# Mutating an antibody Fv against a bacterial lipoprotein

Target, a bacterial lipoprotein: MRSLPWFLLVAACGPADADGVATADVVGVRVTGDAGAYTFAVSVRSDETGCDRYADWWEVLSADGSLVYRRVLDHSHPGEQPFERDGGPVQIAADERVLVRAHLSPDGYGGEGMEGTVADGFVSIEPAPGFALDLATEPPLPAGCLF

Starting Fv, numbered sequentially along each chain: VH: QVQLVQSGAEVKKPGSSVKVSCKASGGTFGNSETGWVRQAPGQGLEWVGSVNPSYGRTNYARKFQGRVTITADKSSNIAYMELTSLRFEDTAVYYCARAGDYYDDSSSGPDYGERLVWGQGTTVTVSS VL: QSALTQPPSASGSPGQSVTISCTGTYNDLSFVDHVSWYQQHAGKVPKLMIFEGRVLASGVPDRFSGSKSGNTASLTVSGLQAEDEADYYCSSVSDDGTTTVFGGGTKLTVL

The predicted pose of the binder on its target:
């Protein structure tokens, strides 16, 4: 007689396996403009439920973990997945290596990002655990989420 | 199909206070903000404020800071806006607004705009 | 006086396009990325039309569109119809990013 873990009984409730961690993932980066003043259009996929859980920004980091640019998101996106929002100017050179990542309120960082340069393009990456987590408290921060 | 039902009209004297209620039915406030917007007769929309229930952080328009307090009672699904030291120019319709039930639109494809629901408005008249 | 300036009125004939502007005097031009547009018919509650500059709210026909250039966000109504006659408001973040502000509103008349 094989006993079942209680976790398997919980998984009977409709959505996929409940052990998934909610994340905001960057799934695309498209860039326009000129060096020193780029516009980034960033596509994000996230498991949003409304203002209780939503992607509240995407951001561009330098290789040393410094914040270059943050696009604060004012609204939740549960009906629009993935979603694309642009922002700028992103003040980098064409050959400057950056990480593009998204933040999920309240879960934090932990999703996939994209790394590369404007000149060569961006590829998916799993950022190192704990990389630049202290940026979650640095401005600009969301003023609120009404919808 | 969240609905917001606001308390009834009020007539107040200058220098007094008013507390307008906004009750959600067909859903809950949960951690959603409730925003407050007013409109004086014949005038445009004006932001009053909101509060973030997760942090308790306020978002009050600068002109109302010191006179407005916005709260929410999760157990009763009622949000409140209290405005003190009332003046004649505070005469307006006061609306609450919040996110609607976003999950009910999955059958029609992406729908990210039906999420803002408004109360019916509460007329506050300040007269002597 | 709002930090967001709209023309007080606009007009067009059925089938034409009309553009309503929302201009900020901010040093930081990022406010154009945070613009929402609301429609309000006389005696009715407002309705969200566009948010985050250009995202159509559910049930809003795609003849409504949002755009930005410099310090100005714009709402364009193409294929103008009689029922588009209403007041239109923009909103965005305040200059210090801590709160919300509305523009003064634009009365759109369909001739």
């Amino acid at each position: 007689m094989r006993s079942l873990p209680w976790f398997l009984l919980v998984a009977a409730c409709g959505p996929a396996d409940a052990d998934g961690v909610a994340t905001a993932d960057v799934v695309g980066v498209r860039v326009t403009g000129d060096a020193g003043a780029y516009t980034f259009a960033v596509s994000v996929r996230s498991d949003e439920t409304g203002c209780d859980r939503y992607a509240d920004w995407w951001e561009v980091l330098s290789a040393d973990g410094s914040l270059v640019y943050r696009r604060v998101l004012d609204h939740s996106h549960p009906g629009e997945q993935p979603f694309e929002r642009d922002g700028g100017p992103v003040q980098i050179a064409a050959d400057e290596r950056v990480l593009v990542r998204a933040h999920l309120s309240p879960d934090g960082y932990g999703g996939e990002g994209m790394e590369g340069t404007v000149a060569d393009g961006f590829v998916s990456i799993e950022p190192a655990p704990g990389f630049a987590l202290d940026l979650a408290t640095e401005p600009p921060l969301p003023a609120g989420c009404l919808f | 199909q969240v609905q917001l039902v606001q308390s009834g009209a009020e007539v107040k004297k200058p220098g007094s206070s008013v507390k307008v209620s906004c009750k959600a039915s067909g859903g809950t406030f949960g951690n959603s903000e409730t925003g407050w917007v007013r409109q004086a007769p014949g005038q445009g929309l004006e932001w009053v404020g909101s509060v973030n229930p997760s942090y308790g952080r306020t978002n009050y328009a600068r002109k109302f800071q010191g006179r407005v307090t916005i709260t929410a009672d999760k157990s009763s699904n009622i949000a409140y806006m209290e405005l003190t030291s009332l003046r004649f120019e505070d005469t307006a319709v006061y609306y609450c607004a919040r996110a609607g039930d976003y999950y009910d639109d999955s059958s029609s494809g992406p729908d990210y705009g039906e999420r803002l629901v408004w109360g019916q408005g509460t007329t506050v008249t300040v007269s002597s | 006086q709002s930090a967001l300036t709209q023309p007080p009125s606009a007009s067009g004939s059925p089938g034409q396009s009309v553009t309503i502007s929302c201009t900020g005097t901010y040093n930081d031009l990022s406010f154009v990325d945070h613009v929402s547009w609301y429609q309000q018919h006389a005696g009715k509650v407002p309705k969200l039309m566009i948010f985050e500059g250009r995202v159509l709210a559910s049930g809003v026909p795609d003849r409504f569109s949002g755009s930005k250039s410099g310090n100005t966000a714009s709402l364009t109504v193409s294929g103008l119809q009689a029922e588009d006659e209403a007041d239109y408001y923009c909103s965005s973040v305040s200059d210090d990013g801590t709160t919300t502000v509305f523009g003064g509103g634009t009365k759109l008349t369909v001739l």

All structures and binding effects here are model predictions, so experiments might show something different.

## The heavy chain and the target's C-terminal tail

The first variant changes E to A at VH position 33 and V to K at VL position 55. VH E33 rests on target G144 and C145, hydrogen bonding to the C145 backbone, while VL V55 grazes target E80 and R85. When both are introduced, the predicted complex is much weaker. No reliable pose emerges. Losing the hydrogen bond may matter, but either mutation could be responsible.

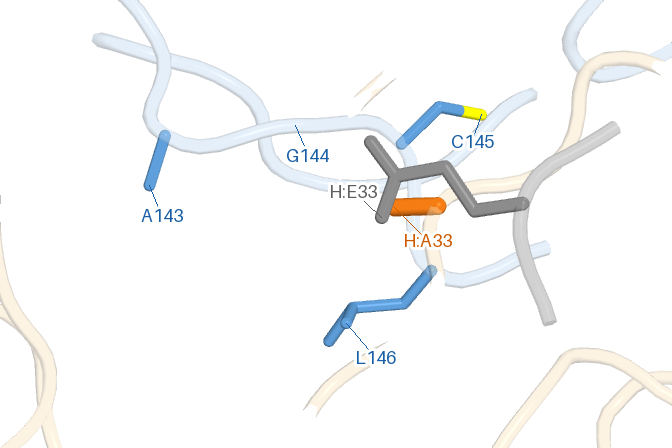
VH E33A near target G144, C145 and L146, with the old side chain gray, the new one orange and target residues blue. Here and below, any dashes link polar atoms that lie close in one sampled model; the discussion ignores those that don't recur across predictions.

Next is A to Y at VH position 97, where the alanine just reaches target L146. This binder is a stronger predicted hit than the starting design and becomes the reference. The tyrosine also only brushes L146, but the pose shifts: VH S32 meets target C51, VH N52 meets target G144, and VH E33 now bonds to target C145 backbone to backbone. The benefit therefore looks indirect.

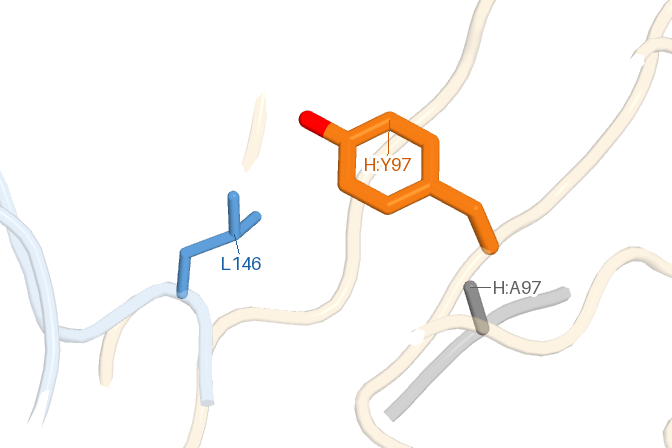
VH A97Y beside target L146.

The next variant changes Y to H at VH position 97, beside target L146, and A to V at VH position 99, which lies against target F147. Binding probably persists unchanged, and the reference stays. The pose moves and VH H97 has no lasting contact, while VH V99 keeps F147. That retained nonpolar contact may explain the tolerance.

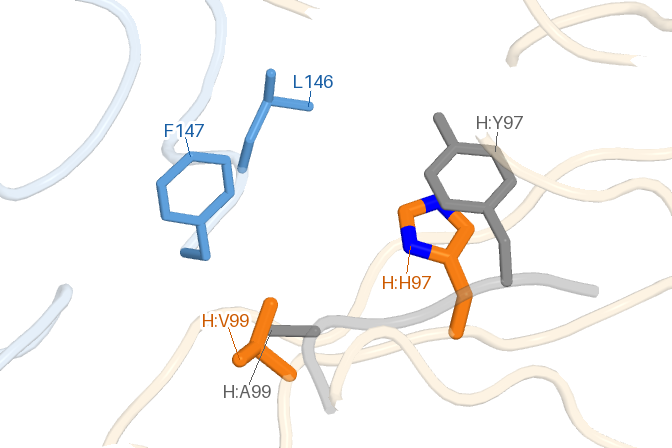
VH A99V and Y97H with target L146 and F147.

## The heavy-chain loops and CDR-L2

One variant combines E to S at VH position 33, S to I at VH 54, S to D at VH 107 and G to D at VL 53. VH E33 contacts target C145 and L146, VH S54 hydrogen bonds to the target C51 backbone, and the other two have no stable contact. With these mutations, the modelled complex is much weaker. VH S33 still bonds to C145, but VH I54 merely skims target S105 and neither aspartate finds a partner. Losing the position 54 hydroxyl, or adding negative charge against an acidic target, could contribute.

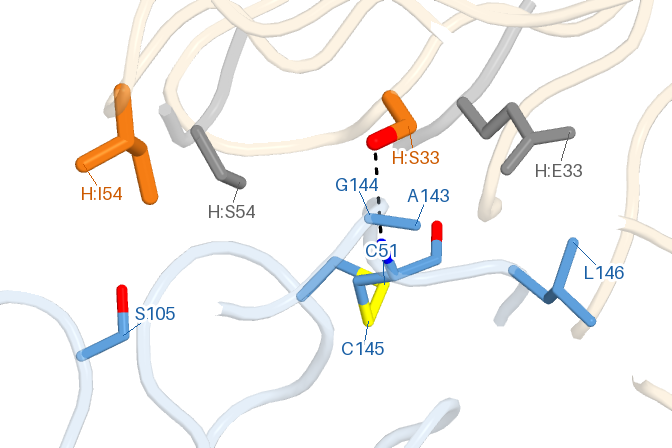
VH E33S and S54I with target C51, S105, G144 and C145.

Now take R to V at VH position 115, where the arginine lies against target F147. This binder is a far weaker predicted hit than the reference, and its placement is uncertain. Arginine's long side chain can cover an aromatic ring and may also support CDR-H3; a short, branched valine probably does these jobs poorly.

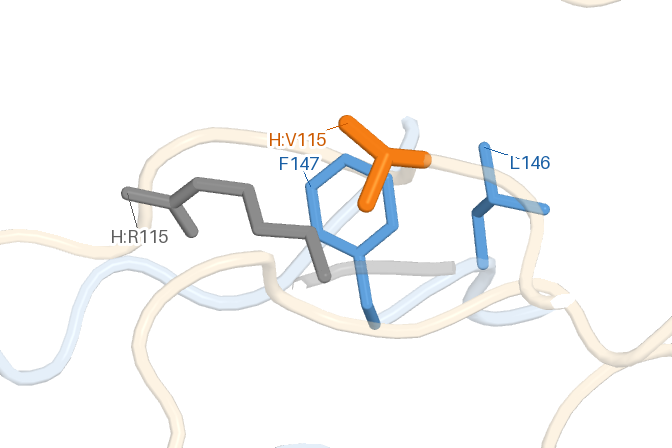
VH R115V, laid onto the earlier design's pose, near target L146 and F147.

## Light-chain loops and neighbouring heavy-chain contacts

With T to V at VL position 98, the residue being replaced only grazes target A143. For this variant, binding probably deteriorates. The valine lightly touches target L141 and A143, and contacts are added elsewhere, so the contacts do not explain the drop.

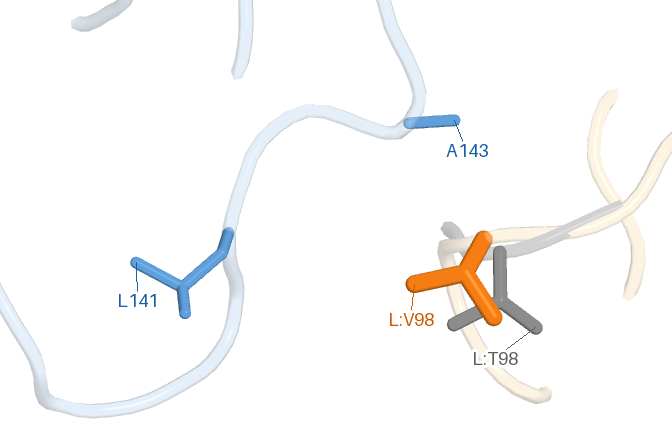
VL T98V near target L141 and A143.

Another variant changes Y to V at VH position 55 and R to L at VH 115. VH Y55 hydrogen bonds to target Y54 and D56 and leans on S105, P142 and G144, while VH R115 covers target F147. When both are replaced, the predicted complex is much weaker, with no dependable pose. Valine lacks tyrosine's reach and hydroxyl, though losing the arginine could be enough by itself.

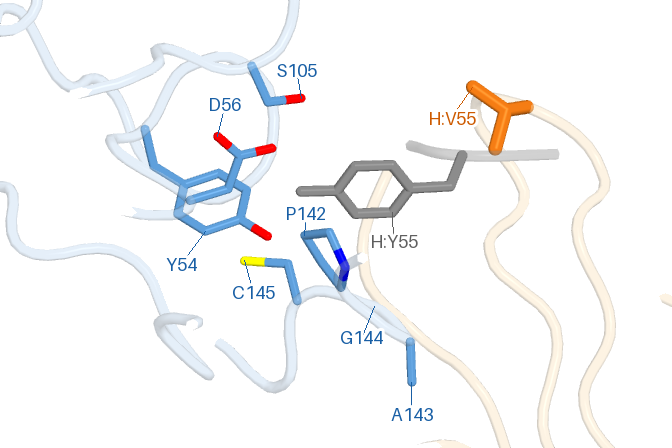
VH Y55V, laid onto the earlier design's pose, with target Y54, D56, S105 and P142.

Then come L to Y at VH position 116 and S to T at VL 30, which contact target L146 and R71 respectively. This binder is a much weaker predicted hit, and no convincing pose is found. Both side chains grow, so crowding at either site is plausible.

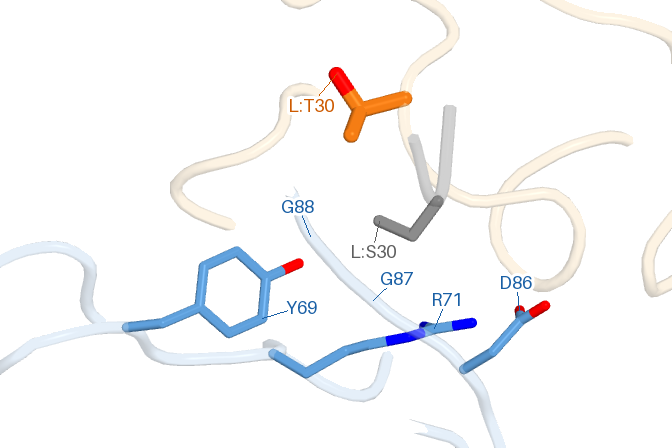
VL S30T, laid onto the earlier design's pose, near target Y69, R71 and D86.

The following pair is D to S at VH position 104, which brushes target G79, and S to I at VL 30, next to target R71. Binding probably deteriorates. Neither new residue holds a contact, and VL D33 loses its salt bridge to R71. A branched side chain at VL 30 may disturb this loop, although neither substitution there is tested alone.

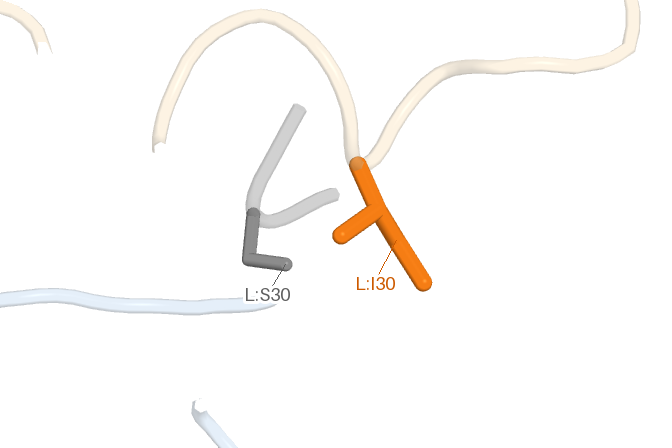
VL S30I, with the old binder laid onto the new pose and no target residue close enough to draw.

The next set is S to V at VH position 54, N to Q at VH 59, L to M at VH 116 and D to N at VL 33. VH S54 and N59 bond to the backbone of target C51 and A143 respectively, and VH L116 contacts target L146. VL D33 pairs with target R71 but sits near the like-charged D86. When all are introduced, the computed complex is much weaker. VL N33 gains hydrogen bonds to D86 but gives up the salt bridge, both VH backbone bonds vanish, and VH M116 only skims target F147. Together, those losses probably outweigh the gain.

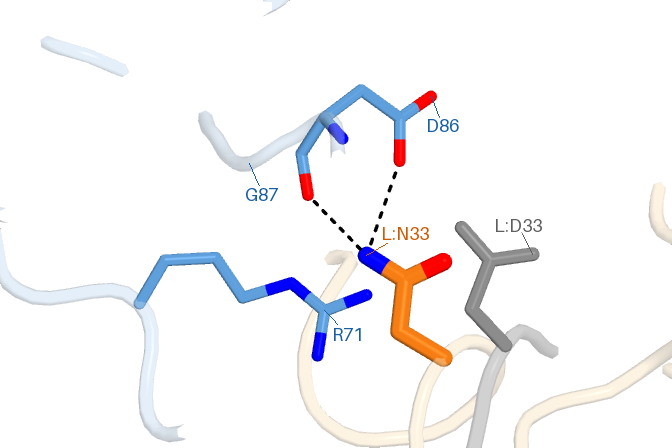
VL D33N with target R71, D86 and G87.

## Around CDR-L3 and CDR-L1

Consider F to Y at VH position 29 with T to R at VL 100, neither of which has a stable target contact. This binder is a stronger predicted hit and becomes the reference. VH Y29 stays off the target, while VL R100 reaches target A143 and L146 and hydrogen bonds to the G144 backbone. VL D96 also gains a backbone bond to target L141. Arginine's reach toward the tail is a plausible explanation, though it is not isolated.

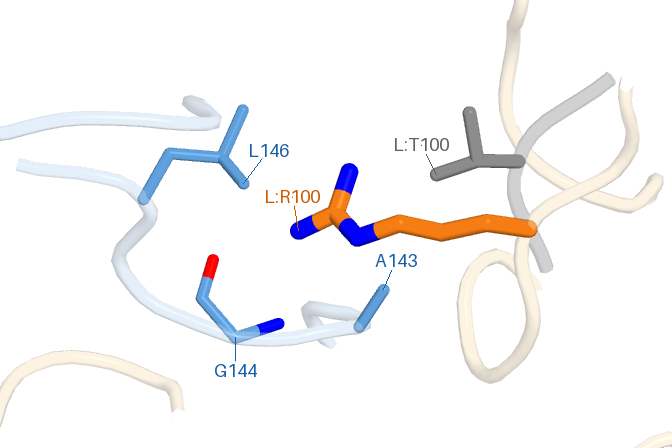
VL T100R with target A143, G144 and L146.

Next are H to S at VL position 34 and V to L at VL 93. VL H34 sits against target V72 and D74 and hydrogen bonds to D74, while VL V93 grazes target D74 and A143. For this variant, binding probably deteriorates. VL S34 bonds to target R71 instead, and VL L93 takes over the packing on V72 and D74. Leucine cannot hydrogen bond to that carboxylate, which may be the cost.

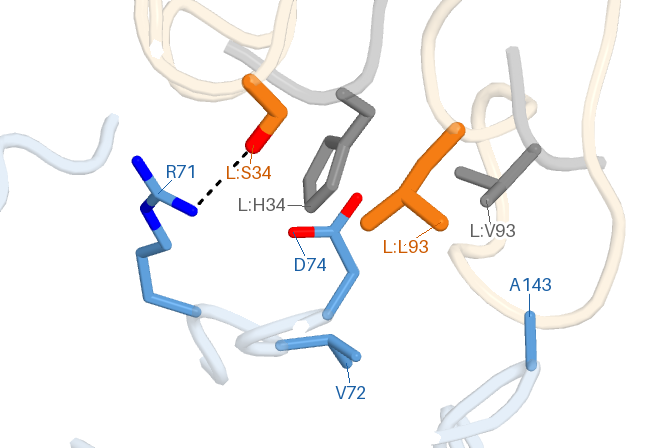
VL H34S and V93L with target R71, V72 and D74.

Back in CDR-L3, T to S at VL position 98 alters a residue that lightly touches target L141, P142 and A143. The predicted complex is about as tight, so the reference stands. Serine still brushes L141 and A143. Given the earlier valine result, the hydroxyl may matter more than the methyl group.

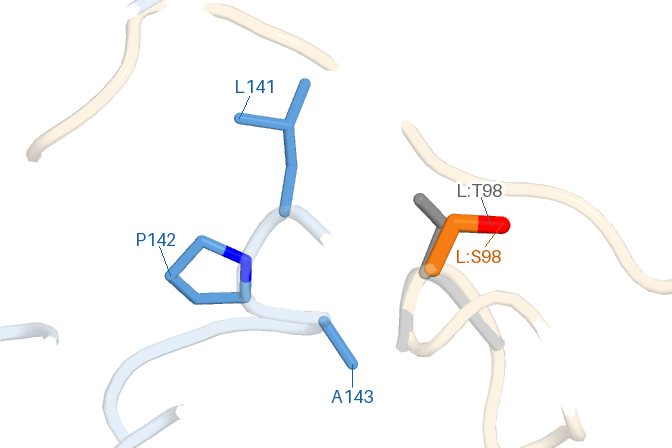
VL T98S near target L141, P142 and A143.

## Both chains across the interface

This variant changes E to S at VH position 33, E to I at VH 114, L to V at VL 29 and D to E at VL 33. VH E33 shares a backbone bond with target C145, and VH E114 has no lasting contact. VL L29 lies on target T39, G87 and G88, and VL D33 pairs with target R71 near D86. The binder is a stronger predicted hit and becomes the reference.

In the shifted pose, VH S33 adds a side-chain bond to the C145 backbone, and VH I114 settles against target F147. VL V29 keeps a backbone bond to G88, while VL E33 only grazes target R71 and D74. VH R57 gains a salt bridge to target D56. Replacing an idle glutamate with a nonpolar neighbour for F147 may help, but no single mutation can take the credit. VH S33 also appeared in an earlier variant that fared badly.

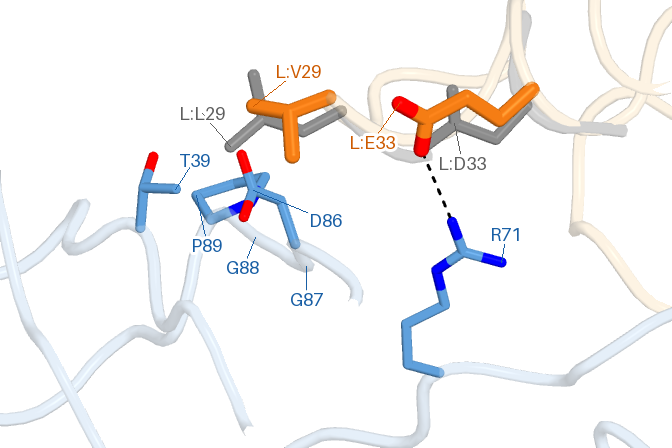
VL L29V and D33E with target R71, D86, G87 and G88.

Another combination is S to G at VH position 33, Y to F at VH 55, R to S at VH 57 and F to P at VL 51. VH S33 holds target G144 and C145, and VH Y55 now only skims target C51, S105 and P106. VH R57 pairs with target D56, and VL F51 covers target L146 and F147. Binding probably deteriorates sharply. The new VH residues all lose contact, and VL P51 keeps only F147, so the combined loss of polar bonds and packing is the likely cause.

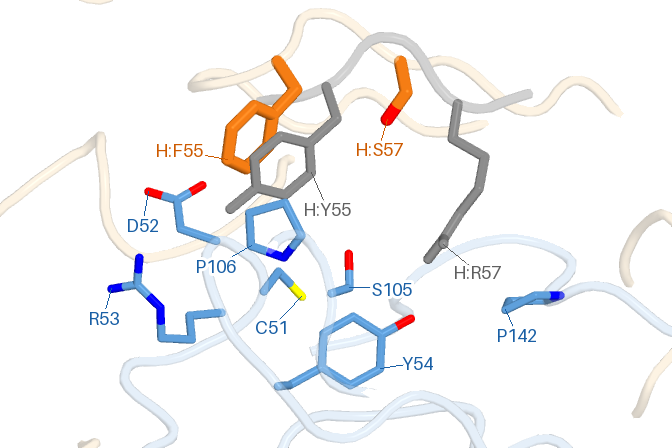
VH Y55F and R57S with target C51, Y54, S105, P106 and P142.

## What the target wants

The best design carries VH F29Y, E33S, A97Y and E114I with VL L29V, D33E and T100R. It has a confidently modelled interface and is predicted to bind far better than the start.

Final design: VH: QVQLVQSGAEVKKPGSSVKVSCKASGGTYGNSSTGWVRQAPGQGLEWVGSVNPSYGRTNYARKFQGRVTITADKSSNIAYMELTSLRFEDTAVYYCYRAGDYYDDSSSGPDYGIRLVWGQGTTVTVSS VL: QSALTQPPSASGSPGQSVTISCTGTYNDVSFVEHVSWYQQHAGKVPKLMIFEGRVLASGVPDRFSGSKSGNTASLTVSGLQAEDEADYYCSSVSDDGTTRVFGGGTKLTVL

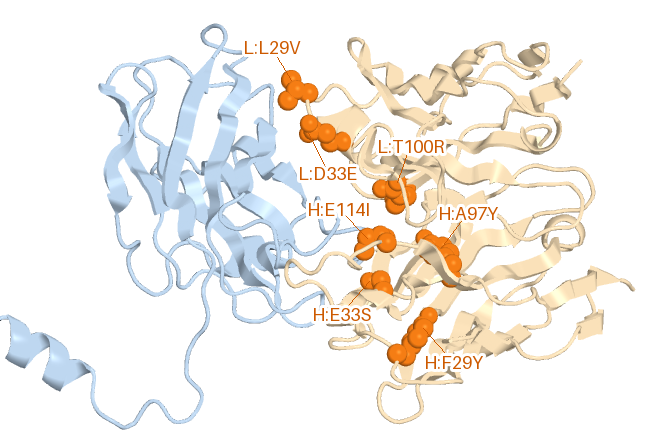
The final complex, with the target pale blue, the binder pale orange and side chains that differ from the start as orange spheres.

The predictions favor a firm hold on the target's C-terminal tail. Target L146 and F147 suit nonpolar side chains, here VH I114, VH L116 and VL F51. The backbone from target P142 to C145 takes hydrogen bonds from the small polar VH S33, S50 and N59, with the long VL R100 alongside.

Around that hold, the models favor complementary charges and hydrogen bonds: VH K74, N31 and S54 at target D52, VH R57 at target D56, VL H34 at target D74 and VL E52 at target R85. In CDR-L1, a backbone bond to target G88 and a small serine beside target R71 complete the interface.

The clearest mutations to avoid are valine at VH 115 and at VL 98, each predicted to weaken binding on its own. Branched residues at VH 54 or VL 30, and replacements for VH Y55 or L116, also look unfavorable, but that evidence comes only from combined mutations.